# Reshaping an antibody against a DUF952 protein

The target was a bacterial DUF952 domain-containing protein.

Target sequence: MRTIYKICDASAWREAEEAGVYRGSADDGRDGFIHFSTAEQLAGTLARHFAGQTGLKLIAVDAEGLGPALRWEPSRGGELFPHLYGELHLGAVTGIRDIATFADGRHDLTEVAL

Starting antibody Fv, numbered sequentially along each chain: VH: EVQLVQSGAEVKKPGESLKISCKGSGYNFANYWTGWVRQMPGKGLEWMGMIYPANSYTRYSPSFQGQVTISADKSITTAYLQWSSLKASDTAMYYCARATLTSDGWKMGPWGQGTLVTVSS VL: DIVMTQTPLSSPVTLGQPASISCRSSQSDPLFDLSDYLSWLQQRPGQPPRLLIYKASTRFSGVPDRFSGSGAGTDFTLKISRVEAEDVGVYYCMQTLQTPWTFGGGTKVEIK

Every structure and outcome here was computed by a model, with nothing measured in a lab.

## 1. Heavy-chain Tyr32Ser and light-chain Thr99Glu

Heavy-chain Tyr32, in CDR-H1, had no stable contact, while light-chain Thr99, in CDR-L3, grazed target Met1. The variant ranked higher and became the working design.

The longer Glu99 rested against Met1. The heavy chain also shifted, gaining contacts with target Leu90, Gly91 and Thr94 while leaving Gly20. A closer fit may explain the gain, though neither change was tested alone.

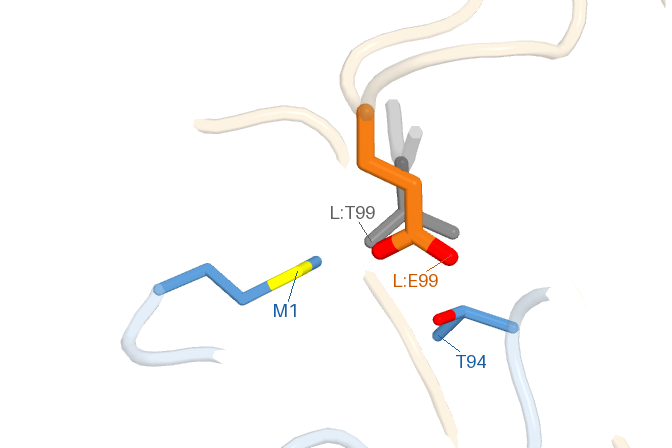
Light-chain Thr99Glu beside target Met1 and Thr94, with the old side chain gray, the new one orange and target residues blue. Throughout, dashed lines are the polar contacts of just the one model drawn; the text counts only contacts that most of the models share.

## 2. Heavy-chain Tyr57Asn and Leu101Trp

Tyr57, in CDR-H2, hydrogen-bonded to target Asp62 and covered Gly65, Gly91 and Ala92. Leu101, in CDR-H3, lay along the target from Val93 to Ile96. The pair was predicted to impair binding severely.

The model could not place this antibody reliably. Asparagine may have been too short to replace the ring, or tryptophan too bulky for the leucine's space.

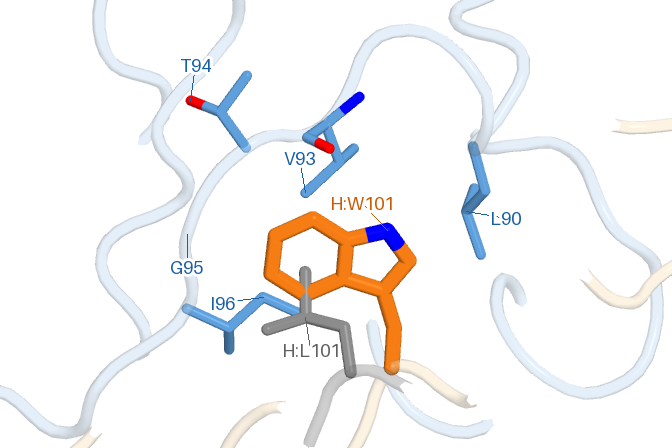
Heavy-chain Leu101Trp with target Leu90 and Val93 to Ile96.

## 3. Light-chain Pro30Asn and Leu31Gln

In CDR-L1, Pro30 shared a backbone hydrogen bond with target Glu111. Leu31 touched target Tyr5, Ala39 and Leu42, and its backbone bonded to Arg97. By the model, the variant was far less likely to bind.

No dependable complex emerged. Glutamine plausibly suited the hydrophobic patch poorly, and losing proline may have loosened the loop.

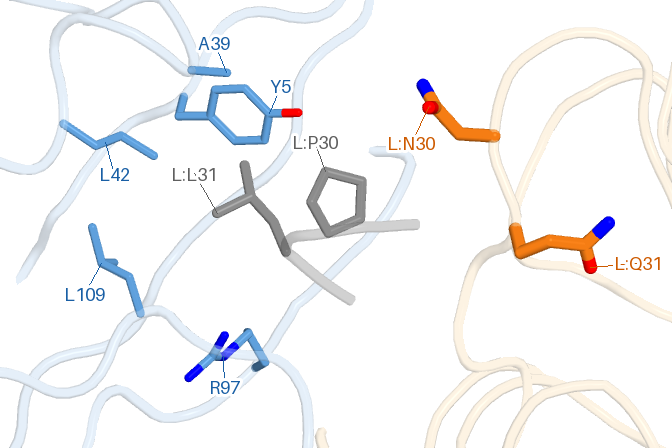
Light-chain Pro30Asn and Leu31Gln, overlaid on the earlier pose, with target Tyr5, Ala39, Leu42 and Arg97.

## 4. Heavy-chain Asn31Asp and Tyr52Phe

Asn31, in CDR-H1, brushed target Glu18 and Gly20, and Tyr52, in CDR-H2, leaned on target Leu90 and Gly91. This variant ranked far lower.

Asp31 made no lasting contact, Phe52 kept only Gly91, and heavy-chain Trp33 also lost Leu90. Repulsion between Asp31 and Glu18 may have contributed, but these modest shifts do not fully explain so large a drop.

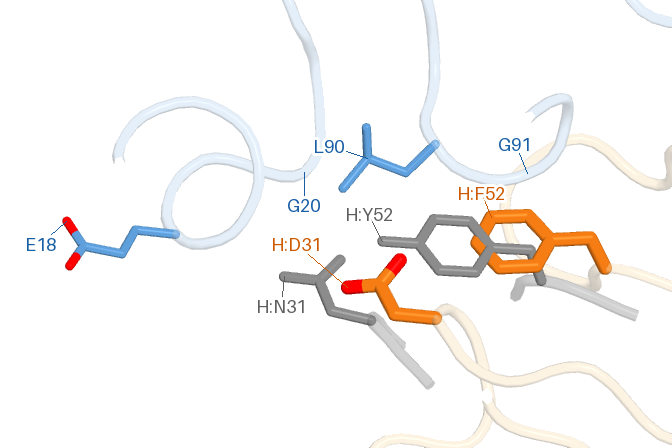
Heavy-chain Asn31Asp and Tyr52Phe with target Glu18, Gly20, Leu90 and Gly91.

## 5. Heavy-chain Leu101Tyr and light-chain Tyr37Arg

Heavy-chain Leu101 lined target Val93 to Ile96. Light-chain Tyr37, in CDR-L1, met the same stretch, covering Gly95 and hydrogen-bonding to the Ile96 backbone. Together the changes were predicted to be highly damaging.

The binding position became uncertain. Tyrosine may have crowded the target strand, while flexible, charged arginine was probably a poor substitute for a ring lying over glycine.

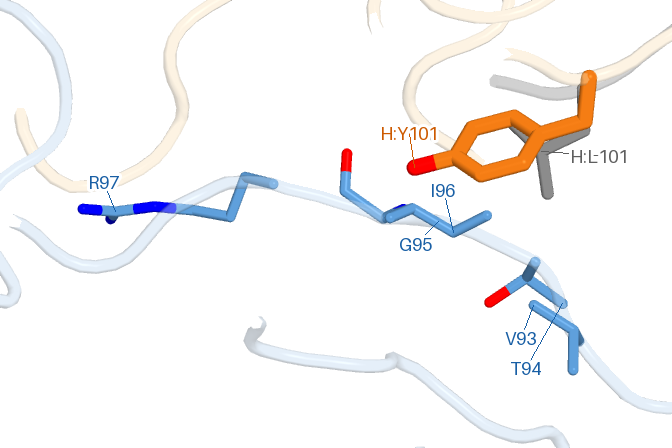
Heavy-chain Leu101Tyr, overlaid on the earlier pose, with target Val93 to Arg97.

## 6. Heavy-chain Asn31Asp and light-chain Tyr37Leu

Heavy-chain Asn31 skimmed target Glu18 and Gly20, while light-chain Tyr37 engaged target Gly95 and Ile96. By the score, the result was far inferior to the working design.

The model found no convincing arrangement. Leucine cannot supply tyrosine's hydrogen bond, but Asn31Asp also featured in variant 4, so either change could be responsible.

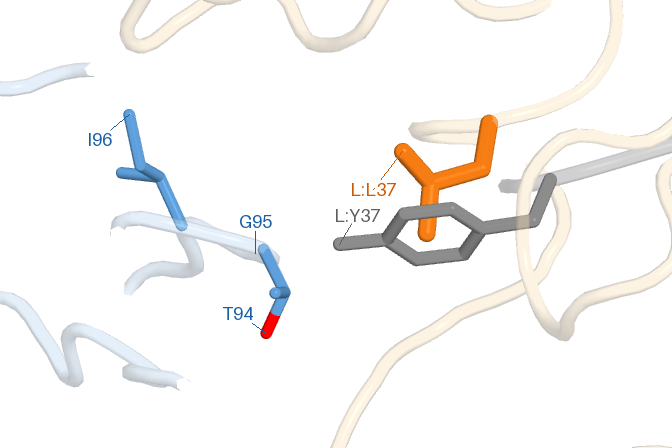
Light-chain Tyr37Leu with target Thr94, Gly95 and Ile96.

## 7. Heavy-chain Leu101Ile and light-chain Leu31Tyr

The heavy-chain leucine contacted target Val93 to Ile96, and the light-chain leucine sat against target Tyr5, Ala39 and Leu42. Replacing both made the antibody much less likely to bind, by the model.

Its contacts could not be read with confidence. Tyrosine may have overfilled the patch, and isoleucine, though still hydrophobic, branches closer to the backbone and may have fitted differently.

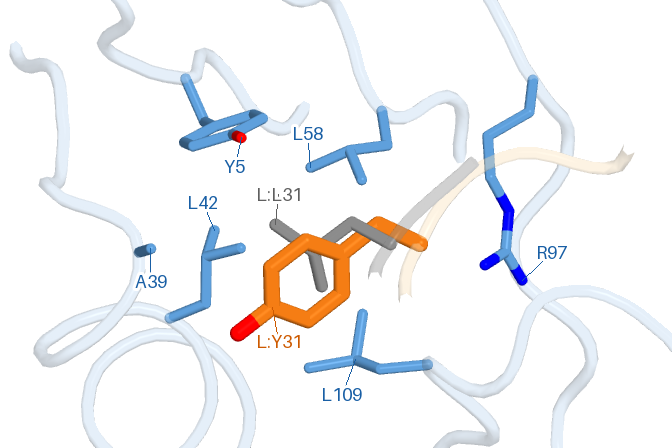
Light-chain Leu31Tyr with target Tyr5, Ala39, Leu42 and Arg97.

## 8. Light-chain Phe32Tyr and Asp33Tyr

Phe32, in CDR-L1, nestled among target Tyr5, Leu58, Ala60 and Gly95 to Arg97. Asp33 touched target Val112 and lay near the similarly charged Glu111. The variant ranked lower.

Tyr32 kept the ring's contacts and added hydrogen bonds to the Leu58 and Ala60 backbones, while Tyr33 traded Val112 for Glu111. The new bonds may not have repaid the cost of burying a hydroxyl, or the loss of Val112 may have mattered.

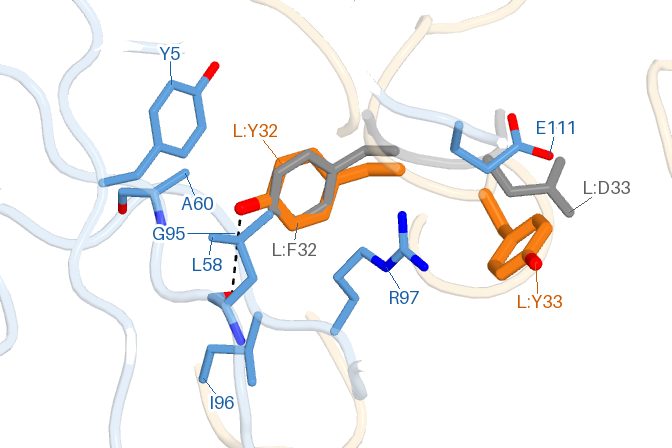
Light-chain Phe32Tyr and Asp33Tyr with target Tyr5, Leu58, Ala60, Gly95 to Arg97 and Glu111.

## 9. Heavy-chain Tyr52Asn and Trp106Leu

Tyr52 rested on target Leu90 and Gly91, and Trp106, in CDR-H3, hydrogen-bonded to the backbone of target Thr94. These changes were predicted to impair binding greatly.

No reliable pose resulted. Asparagine offers less packing surface and leucine's side chain cannot donate a hydrogen bond, so both contacts may have suffered.

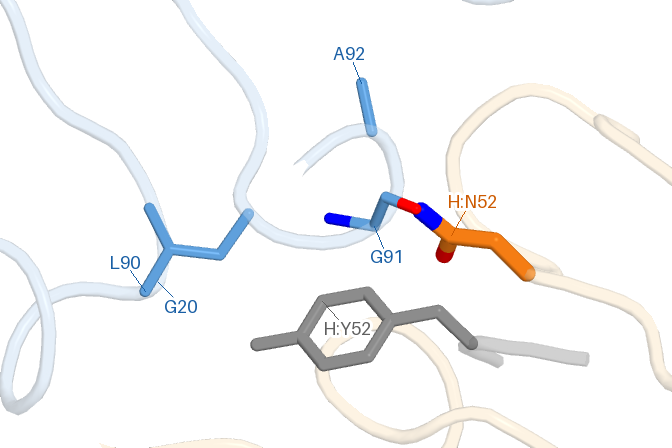
Heavy-chain Tyr52Asn with target Gly20 and Leu90 to Ala92.

## 10. Heavy-chain Trp106Arg and light-chain Phe32Ile

Heavy-chain Trp106 bonded to target Thr94, while light-chain Phe32 filled the pocket around target Tyr5, Leu58 and Ala60. The combination ranked much lower.

The model could not settle on a complex. Arginine can still donate a hydrogen bond, whereas isoleucine cannot reproduce a broad, flat ring, making the pocket a plausible source of the loss.

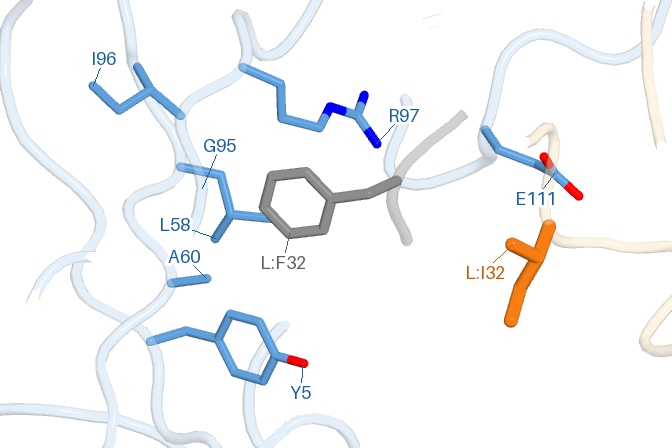
Light-chain Phe32Ile, overlaid on the earlier pose, with target Tyr5, Leu58, Ala60 and Gly95 to Arg97.

## 11. Heavy-chain Lys107Arg and light-chain Phe60Ala

Neither heavy-chain Lys107, in CDR-H3, nor light-chain Phe60, in CDR-L2, touched the target consistently. The pair was predicted to be advantageous, and both changes entered the working design.

The new residues made no stable contacts either. Light-chain Asp33 no longer sat close to the negative charge of target Glu111, but the contacts offer no firm explanation for the gain.

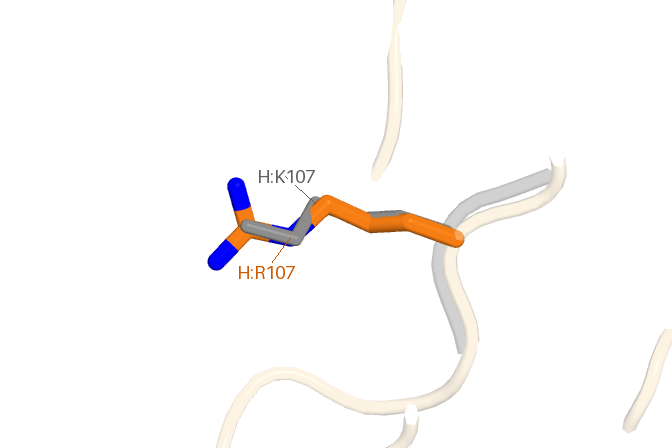
Heavy-chain Lys107Arg, with no target residue close enough to draw.

## 12. Heavy-chain Ala54Gly and light-chain Ala60Phe

Heavy-chain Ala54, in CDR-H2, and light-chain Ala60, here returned to phenylalanine, both lacked regular target contact. The changes were predicted to be tolerated, ranking about level, and were not kept.

Neither replacement engaged the target, and light-chain Asp33 again approached target Glu111. This hints that the previous gain owed more to Lys107Arg than to separating those charges, although Ala54Gly clouds the comparison.

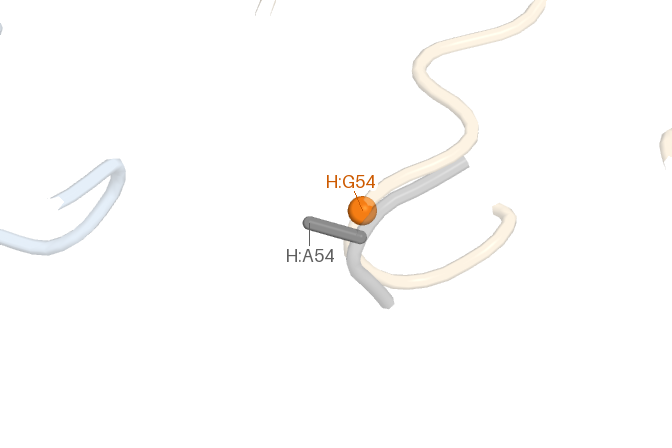
Heavy-chain Ala54Gly, with no target residue near enough to show.

## 13. Heavy-chain Trp106Thr and light-chain Leu31Tyr

Heavy-chain Trp106 now both touched and hydrogen-bonded to target Thr94, and light-chain Leu31 still met target Tyr5, Ala39 and Leu42. The variant was greatly inferior by the score.

Its placement was unreliable. Threonine was probably too short to reach Thr94, and Leu31Tyr again accompanied a steep fall, consistent with crowding but not proof of it.

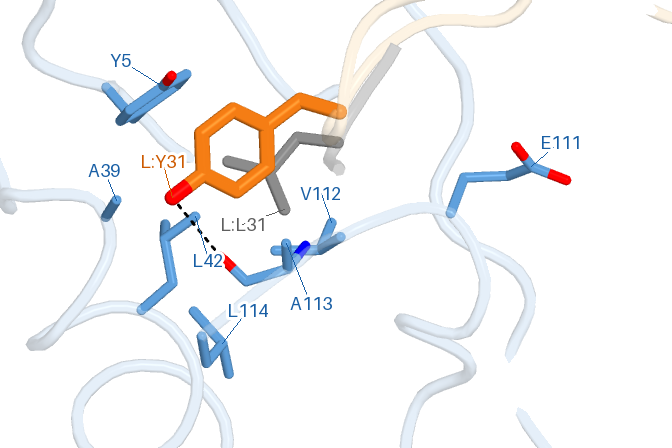
Light-chain Leu31Tyr with target Tyr5, Ala39, Leu42 and Glu111 to Leu114.

## 14. Light-chain Pro30Thr and Tyr37Phe

Pro30 lightly brushed target Leu109 to Glu111, and Tyr37 covered target Gly95 while bonding to the Ile96 backbone. The model judged this variant less likely to bind.

Thr30 kept the same faint contacts. Phe37 stayed on Gly95 but lost the hydrogen bond. In the heavy chain, Trp33 lost its bond to target Gly91, and Trp106 its packing against Thr94. The missing hydroxyl is a likely cause, though a looser loop could share the blame.

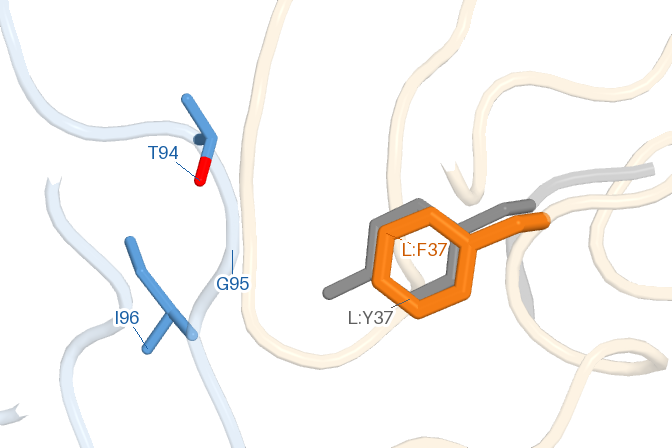
Light-chain Tyr37Phe with target Thr94, Gly95 and Ile96.

## 15. Heavy-chain Tyr52Phe and light-chain Phe32Val

Heavy-chain Tyr52 contacted target Leu90 and Gly91, and light-chain Phe32 occupied the pocket by target Tyr5 and Leu58. Changing both was predicted to be very damaging.

No trustworthy complex was produced. Valine probably left the pocket underfilled, but Tyr52Phe, also present in variant 4, cannot be cleared.

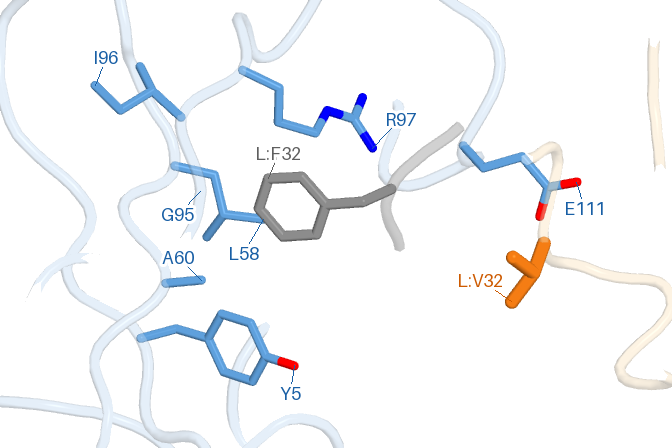
Light-chain Phe32Val, overlaid on the earlier pose, with target Tyr5, Leu58, Ala60 and Gly95 to Arg97.

## 16. Heavy-chain Trp33Thr and Trp106Arg

Trp33, in CDR-H1, lay against target Leu90 and Gly91 and bonded to the Gly91 backbone, while Trp106 held target Thr94. The changes were predicted to improve binding and were carried forward.

Thr33 had no lasting contact, but Arg106 preserved the bond to the Thr94 backbone. Heavy-chain Arg59 gave up a bond to target Val93 and formed salt bridges with Asp62 and Glu64. These may have outweighed the lost packing, which included heavy-chain Leu101 on target Gly95 and light-chain Asp33 on target Glu111. Arginine's acceptance here also points toward Phe32Ile as the problem in variant 10.

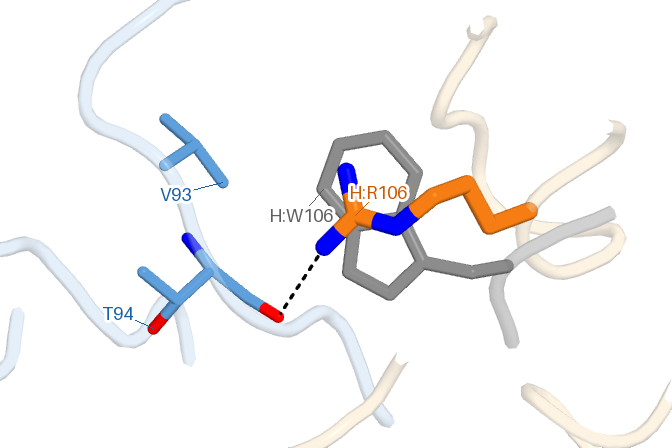
Heavy-chain Trp106Arg with target Val93 and Thr94.

## 17. Heavy-chain Leu101Ser and light-chain Leu31Val

Heavy-chain Leu101 touched target Val93, Thr94 and Ile96. Light-chain Leu31 met target Tyr5 and bonded through its backbone to Arg97. The variant ranked far below the working design.

Ser101 lost steady contact, and Val31 kept the backbone bond but exchanged Tyr5 for target Val112. Light-chain Phe32 also lost target Tyr5 and Leu58, and light-chain Tyr37 lost Gly95. Shrinking the two leucines seems to have unsettled their neighbours.

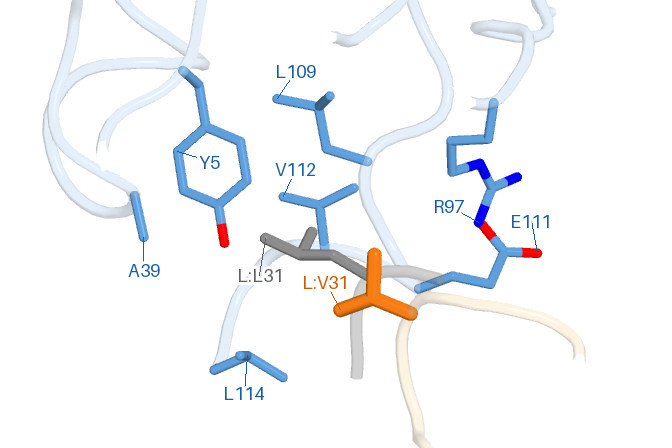
Light-chain Leu31Val with target Tyr5, Ala39, Arg97 and Val112.

## The final design and what the target favors

Variant 16 was the best overall, ranking far higher than the start with a confidently predicted interface. It carried heavy-chain Tyr32Ser, Trp33Thr, Trp106Arg and Lys107Arg, plus light-chain Phe60Ala and Thr99Glu.

Final sequence: VH: EVQLVQSGAEVKKPGESLKISCKGSGYNFANSTTGWVRQMPGKGLEWMGMIYPANSYTRYSPSFQGQVTISADKSITTAYLQWSSLKASDTAMYYCARATLTSDGRRMGPWGQGTLVTVSS VL: DIVMTQTPLSSPVTLGQPASISCRSSQSDPLFDLSDYLSWLQQRPGQPPRLLIYKASTRASGVPDRFSGSGAGTDFTLKISRVEAEDVGVYYCMQTLQEPWTFGGGTKVEIK

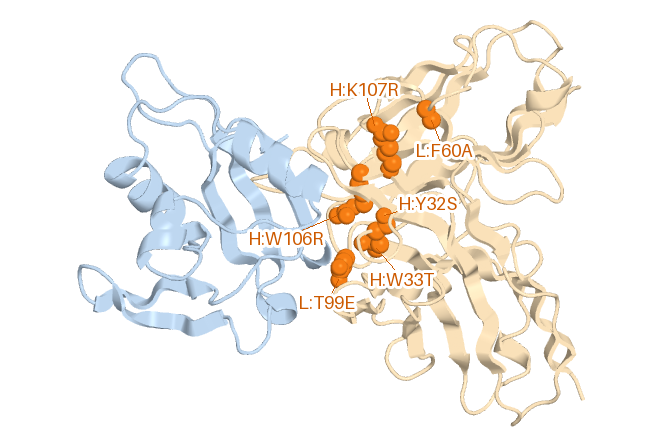
The final complex, with the target pale blue, the antibody pale orange and side chains that differ from the start as orange spheres.

The predictions favor closely fitted hydrophobic side chains around the target's Thr94 to Arg97 strand and nearby Tyr5: leucine at heavy-chain 101 and light-chain 31, and phenylalanine at light-chain 32. They also favor hydrogen-bond donors that reach the strand's backbone, namely light-chain Tyr37 and arginine or tryptophan at heavy-chain 106.

Around that core, the preferred design laid heavy-chain Tyr52 and Tyr57 over target Leu90 to Ala92 and paired heavy-chain Arg59 with target Asp62 and Glu64. Heavy-chain Ser103 hydrogen-bonded to target Glu17 and Lys57, and light-chain Glu99 touched target Met1.

Because changes came in pairs, these preferences remain inferences. The predictions argue against enlarging, shrinking or adding polarity to the hydrophobic core, replacing the contacting tyrosines or light-chain Pro30, and placing an acid at heavy-chain 31. They favor keeping that core intact while varying its edges.